Student: The target is a TIGR02450 family Trp-rich protein from Prochlorococcus.

Its sequence: MKWPPTLCWTAPKTINGNRHFQVKAYGGKNEDRWVDIFPTKNKKDIKRISWAKLKSEWTTGWLRLPKDKV

The starting antibody Fv, numbered sequentially along each chain: VH: QVQLQQSGPRLVRPSQTLSLTCAISGDSIDDDIGADSWIRQSPSRGLEWLGRTYANPGGDQDYAVSVKSRITVNPDTSRNQFTLQLNSVTPEDTALYYCARPPGGFVAAWRFVFEYWGQGTLVTVSS VL: QSALTQPASVSGSPGQSITISCTGTSSNVGFLDYVNWYQQHPDKAPKVLLYEVDKRFSGVSSRFSGSKSGNTASLTISGLQAEDQADYHCSSVDPSNLIVFGGGTKLTVL

The two are predicted to dock like this:
Amino acid sequence: MKWPPTLCWTAPKTINGNRHFQVKAYGGKNEDRWVDIFPTKNKKDIKRISWAKLKSEWTTGWLRLPKDKV
Amino acid sequence: QVQLQQSGPRLVRPSQTLSLTCAISGDSIDDDIGADSWIRQSPSRGLEWLGRTYANPGGDQDYAVSVKSRITVNPDTSRNQFTLQLNSVTPEDTALYYCARPPGGFVAAWRFVFEYWGQGTLVTVSS
Amino acid sequence: QSALTQPASVSGSPGQSITISCTGTSSNVGFLDYVNWYQQHPDKAPKVLLYEVDKRFSGVSSRFSGSKSGNTASLTISGLQAEDQADYHCSSVDPSNLIVFGGGTKLTVL
Repeated sequence: MKWPPTLCWTAPKTINGNRHFQVKAYGGKNEDRWVDIFPTKNKKDIKRISWAKLKSEWTTGWLRLPKDKV
Repeated sequence: QVQLQQSGPRLVRPSQTLSLTCAISGDSIDDDIGADSWIRQSPSRGLEWLGRTYANPGGDQDYAVSVKSRITVNPDTSRNQFTLQLNSVTPEDTALYYCARPPGGFVAAWRFVFEYWGQGTLVTVSS
Repeated sequence: QSALTQPASVSGSPGQSITISCTGTSSNVGFLDYVNWYQQHPDKAPKVLLYEVDKRFSGVSSRFSGSKSGNTASLTISGLQAEDQADYHCSSVDPSNLIVFGGGTKLTVL
């Protein structure tokens, strides 16, 4: 997975009611690369994650999430 | 203070490779942000973003779908410049070519904004 | 054909307001808020006015404002001045981080 990150991500598990996140900023070099992400539902809730963790544990794009059956 | 100076031939024959160079002064191409781009302009199509490079050795590139099979954009960090190569040109590749550079800083939205532009190179593809 | 649709031309009188539209799809203008606007005077490179729909770039007059609804973004120029006569371009971003431009709009100040 190439640097810099794509803009949209799906978390591996729900975080405070959110699975879909956007990239706000990114920086650093090599192993110190970092990405600031926020849930699409709350643009002010910015958290920093390492690039290594984001690319290895998260999924690029906003996956269609399972919904309860109709 | 940041300046982009373009160079390269202005006349290219059909089927040949169009090659342009953009030299950067007042800033370093080798930064964490990258995304130095080539953009062309023609009366019939307006502005077209062609592609970009991220300035690490063997670094990643992104290319517009319309030219992806024919384009290469490469950084040259030792000369503080980046290049465009567009293969197999036709007269439809005739355009004013610009190199462009985003603002400095880490805001992701700025990766898609062009603060600095080269002077433009009018390239004619003709027999 | 450009990926984003702009009117070919618009006109206005000094002191008035004009609006230039930029229409794309849910895969670009409607995707995220990464819509940018550029001003281009004859024989010059484009100059960025707005980014992220409505944020003014450094040194840009507050007469320039932006908005977006659905798949259409708009640039509004208030207090129109003679030096505003130029070409205006919008751009947007798709899910693959690729940039697309509108066809451009020629603004005439009468």

Tutor: Every structure and binding outcome here is computed, with nothing measured.

Student: What happens in the first trial, light Y34R?

Tutor: Predicted affinity decreases. Light Tyr34 rests against target Leu7 and hydrogen-bonds to the backbone of target Val23. The arginine variant has no reliable pose, so we can only infer that a flexible, charged side chain suits leucine less than a ring does. The start remains the reference, the best design so far, on which each edit is made.

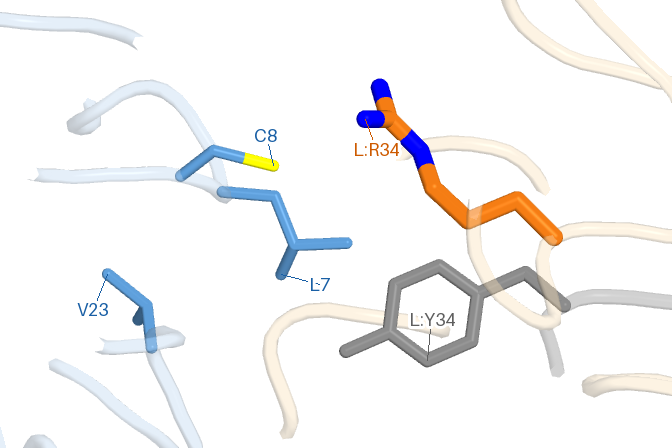
Light Y34R near target Leu7, Cys8 and Val23, with the old side chain gray, the new one orange and target residues blue. Here and below, any dashes link polar atoms that lie close in one sampled model; the text goes by what most predictions agree on, which may be fewer bonds.

Student: And heavy R111W?

Tutor: The modelled interface deteriorates. Heavy Arg111 lies against target Pro4 and Tyr26 and hydrogen-bonds to the backbone of target Pro5. With tryptophan the pose is uncertain; a rigid ring probably cannot reproduce arginine's reach and bonding geometry.

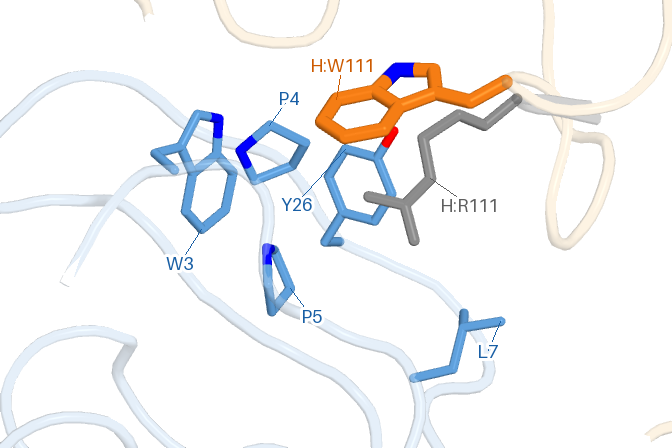
Heavy R111W, laid onto the earlier design's pose, near target Pro4, Pro5 and Tyr26.

Student: What does heavy Y54F do?

Tutor: It decreases predicted affinity. Heavy Tyr54 sits against target Pro4, and the phenylalanine variant cannot be placed with confidence. Only the hydroxyl is removed, which suggests it matters, though the contacts do not show why.

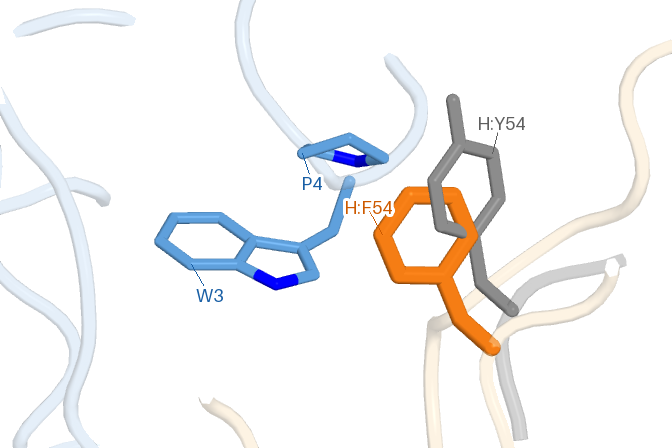
Heavy Y54F beside target Trp3 and Pro4.

Student: How does heavy F106V fare?

Tutor: The modelled interface improves, and this becomes the reference. Heavy Phe106 touches target Tyr26, Gly27 and Trp34. Valine keeps just the Trp34 packing and the backbone-to-backbone hydrogen bond with Tyr26, so a smaller side chain may fit more easily. The gain comes even though light Lys55 now sits near the similarly charged target Lys24.

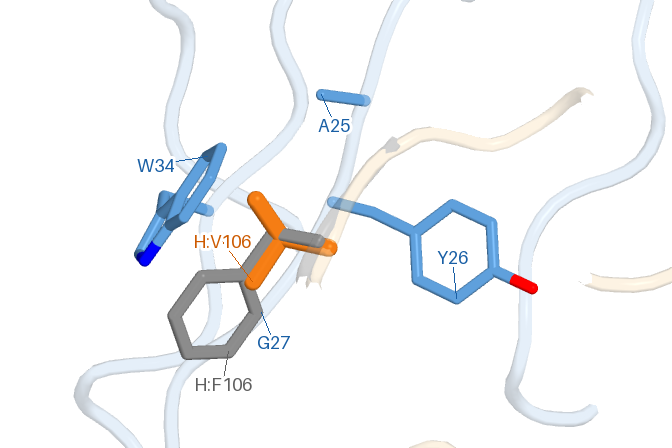
Heavy F106V near target Tyr26, Gly27 and Trp34.

Student: What about light L32T together with light Y34W?

Tutor: Predicted affinity decreases sharply. In the reference, light Leu32 nestles among target Leu7, Cys8, Gln22 and Trp62, while light Tyr34 also meets that leucine. The variant has no dependable pose. Threonine may cover this largely hydrophobic patch poorly, or tryptophan may crowd it, but their effects cannot be separated.

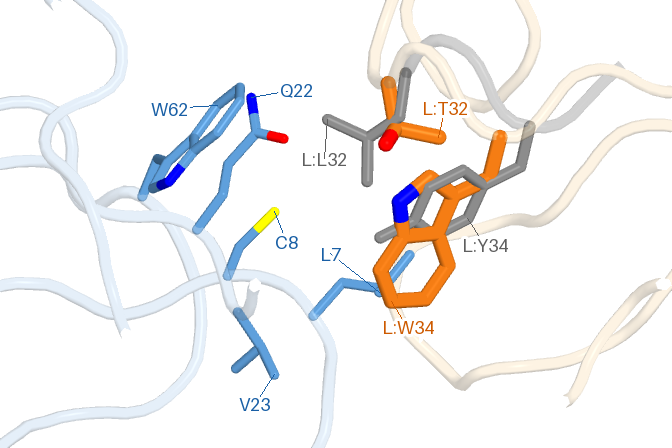
Light L32T and Y34W near target Leu7, Cys8, Gln22 and Trp62.

Student: What comes of heavy V106G?

Tutor: The modelled interface deteriorates, so valine stays. Glycine preserves the backbone bond to target Tyr26 but gives up the packing against target Trp34, and heavy Asp32 loses touch with target Lys29. Those losses may outweigh the contacts that heavy Ala108 and Arg111 gain.

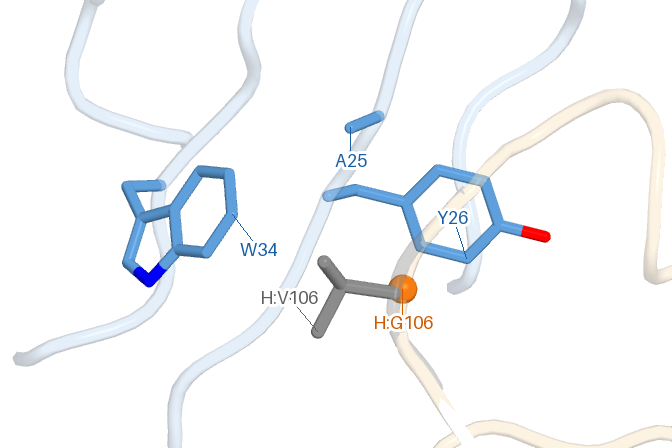
Heavy V106G beside target Ala25, Tyr26 and Trp34.

Student: And the trial pairing heavy D60S with light N97E?

Tutor: Predicted affinity increases greatly, and both edits enter the reference. Light Asn97 only grazes the target, whereas glutamate lies along target Thr6 and Leu7 and hydrogen-bonds to the Leu7 backbone. Its extra length plausibly brings an acceptor within reach.

Heavy Ser60 gives up most of the aspartate's contact with target Lys2, which also loses its hydrogen bond to heavy Gln61 and salt bridge to heavy Asp62. Light Leu32 leaves target Leu7. In exchange, heavy Asn56 bonds to the backbone of target Trp3, and target Tyr26 gains a bond from the heavy Ile33 backbone and packing from heavy Val106. Neither edit alone can take the credit.

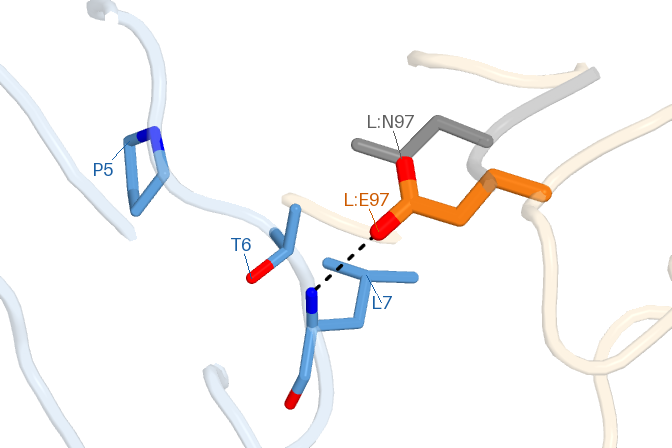
Light N97E beside target Pro5, Thr6 and Leu7.

Student: What does heavy V106F do in this setting?

Tutor: It decreases predicted affinity. Phenylalanine keeps the backbone bond and packing with target Tyr26 but trades target Trp34 for Gly27, while heavy Ile33 stops packing against Tyr26. Valine thus outranks phenylalanine in both backgrounds.

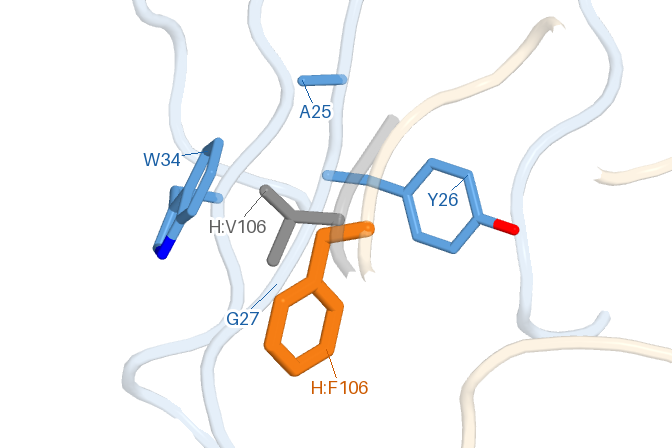
Heavy V106F near target Tyr26, Gly27 and Trp34.

Student: How about heavy D32E with light F31S?

Tutor: The modelled interface deteriorates. Heavy Glu32 keeps the aspartate's backbone hydrogen bond to target Trp3 and salt bridge to target Arg33. Light Phe31 leans on target Trp62, which serine hardly reaches. Losing that aromatic contact is a plausible cause, despite new contacts from light Tyr34 and Pro95, but neither edit is tested alone.

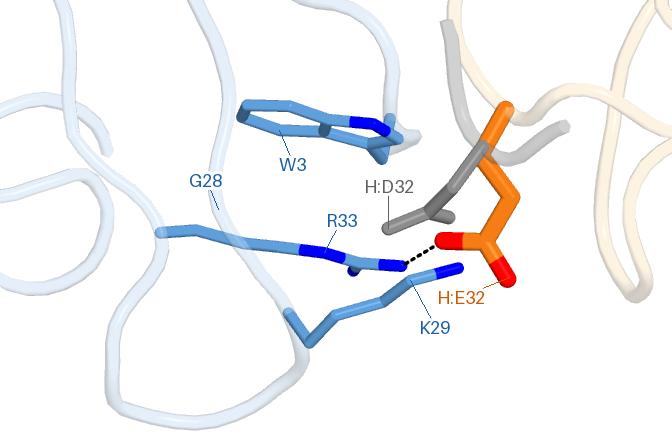
Heavy D32E near target Trp3, Lys29 and Arg33.

Student: What is the effect of heavy R111Y?

Tutor: A large decrease in predicted affinity. Heavy Arg111 now contacts target Leu7 and Tyr26, hydrogen-bonding to both Tyr26 and the target Pro5 backbone. Tyrosine yields no trustworthy pose. As with tryptophan, a ring seems a poor substitute for a long side chain with several hydrogen-bond donors.

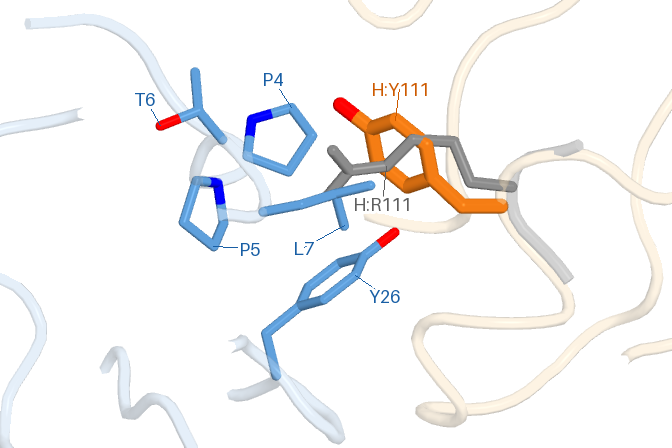
Heavy R111Y among target Pro5, Leu7 and Tyr26.

Student: And heavy V107R with light P95S?

Tutor: Predicted affinity is essentially unchanged, so the reference stands. Heavy Val107 only brushes target Lys24, and arginine puts a positive charge near it. Neither proline nor serine at light 95 holds a steady target contact. Elsewhere, light Lys55 and heavy Ala108 lose their close approach and packing, respectively, to that lysine, while heavy Val106 and light Leu32 gain packing. These shifts may cancel.

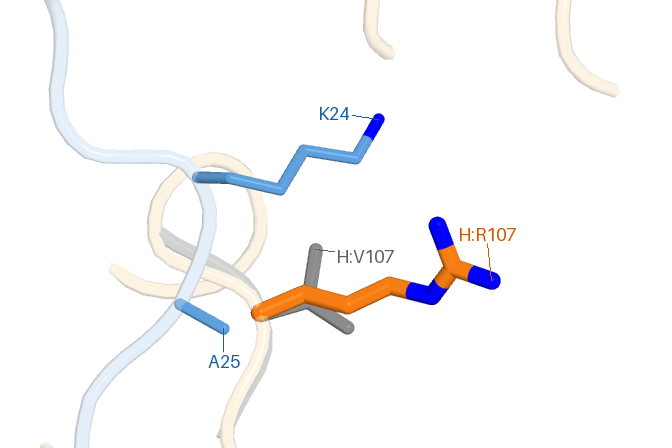
Heavy V107R beside target Lys24 and Ala25.

Student: What happens with heavy N56D?

Tutor: The modelled interface deteriorates severely. Heavy Asn56 hydrogen-bonds to the backbone of target Trp3, while aspartate scarcely meets that residue. The two are similar in size, but only asparagine's side chain normally donates a hydrogen bond, so the likely partner is a carbonyl that a carboxylate cannot satisfy.

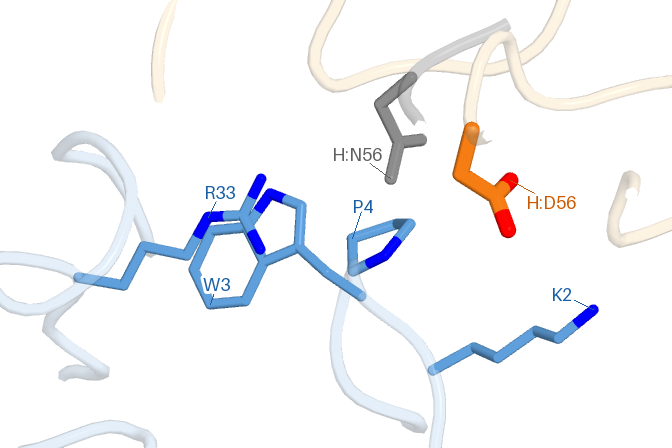
Heavy N56D near target Lys2, Trp3, Pro4 and Arg33.

Student: How does heavy V106L compare?

Tutor: Predicted affinity decreases. Leucine retains valine's contacts and adds target Gly27, but packing is lost between heavy Ile33 and target Tyr26, and between light Glu97 and target Thr6. As with phenylalanine, extra bulk here may unsettle the fit elsewhere.

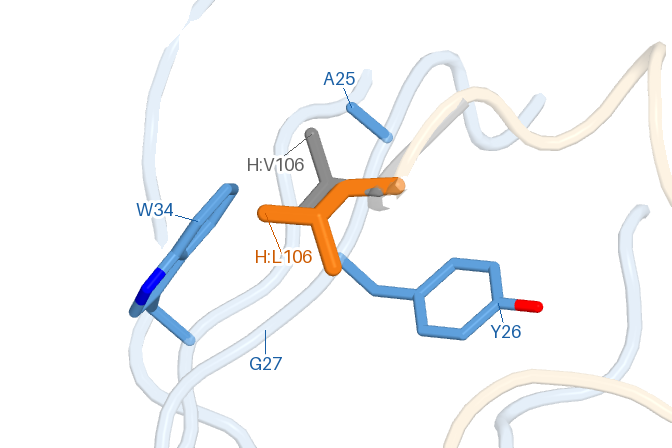
Heavy V106L near target Tyr26, Gly27 and Trp34.

Student: And heavy V106G on the present reference?

Tutor: This time the modelled interface improves, and glycine is carried forward. The backbone bond with target Tyr26 survives, although valine's packing against target Tyr26 and Trp34 goes, as does the heavy Ile33 bond to Tyr26. These contacts do not explain the gain. The same edit was unfavorable before heavy D60S and light N97E, so its effect appears to depend on the background.

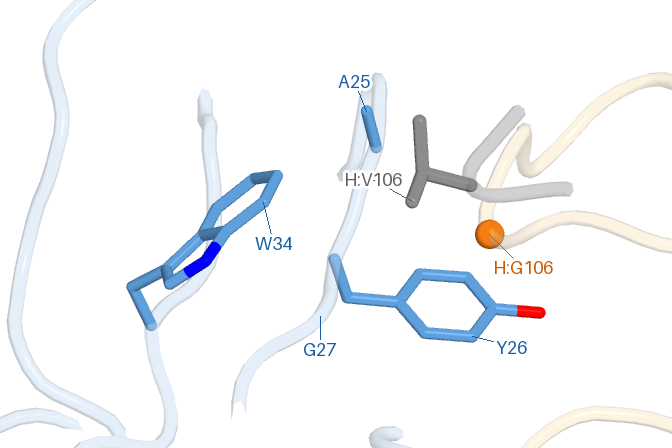
Heavy V106G beside target Ala25, Tyr26, Gly27 and Trp34.

Student: What about light D33N?

Tutor: Predicted affinity decreases, so aspartate is kept. Light Asp33 forms a salt bridge with target Lys43, whereas neutral asparagine makes no lasting target contact. The heavy Ile33 bond to target Tyr26 returns, but apparently does not make up for the lost charge pair.

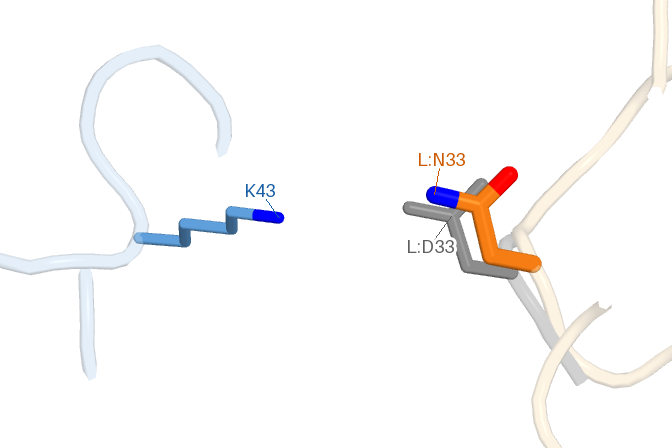
Light D33N beside target Lys43.

Student: Which design is best overall?

Tutor: The one carrying heavy D60S, heavy F106G and light N97E. Its interface is modelled with confidence, and its predicted affinity is far above that of the start.

Its sequence: VH: QVQLQQSGPRLVRPSQTLSLTCAISGDSIDDDIGADSWIRQSPSRGLEWLGRTYANPGGSQDYAVSVKSRITVNPDTSRNQFTLQLNSVTPEDTALYYCARPPGGGVAAWRFVFEYWGQGTLVTVSS VL: QSALTQPASVSGSPGQSITISCTGTSSNVGFLDYVNWYQQHPDKAPKVLLYEVDKRFSGVSSRFSGSKSGNTASLTISGLQAEDQADYHCSSVDPSELIVFGGGTKLTVL

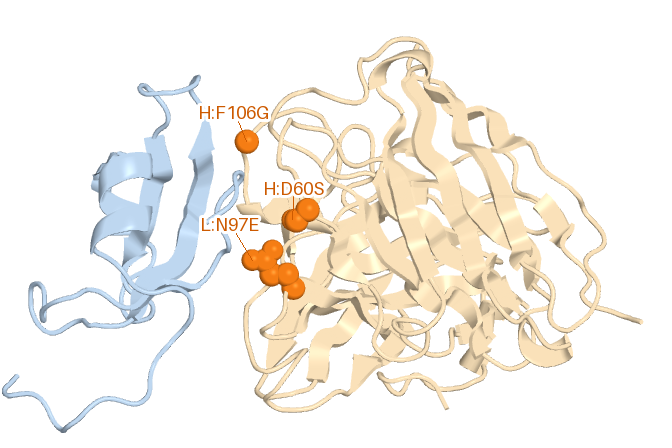
The whole final complex, with the target pale blue, the binder pale orange and side chains that differ from the start as orange spheres.

Student: So what does this target want from a binder?

Tutor: The predictions favor hydrogen bonds to the target's backbone: heavy Asn56 to target Trp3, heavy Arg111 to target Pro5, and the backbones of heavy 106 and Ala108 to target Tyr26 and Lys24, respectively. Light Glu97 adds one to target Leu7, though its benefit is seen only alongside heavy Ser60.

Around these bonds they favor aromatic or hydrophobic cover, with heavy Tyr54 on target Pro4, heavy Phe112 and light Tyr34 on target Leu7, and light Phe31 and Leu32 on target Cys8 and Trp62. Acidic side chains at heavy 32 and light 33 pair with target Arg33 and Lys43. Heavy 106 does best small, as valine or glycine depending on the background.

They disfavor bulk at heavy 106, rings at heavy 111, aspartate at heavy 56, arginine at light 34, and removing either the hydroxyl of heavy Tyr54 or the charge of light Asp33.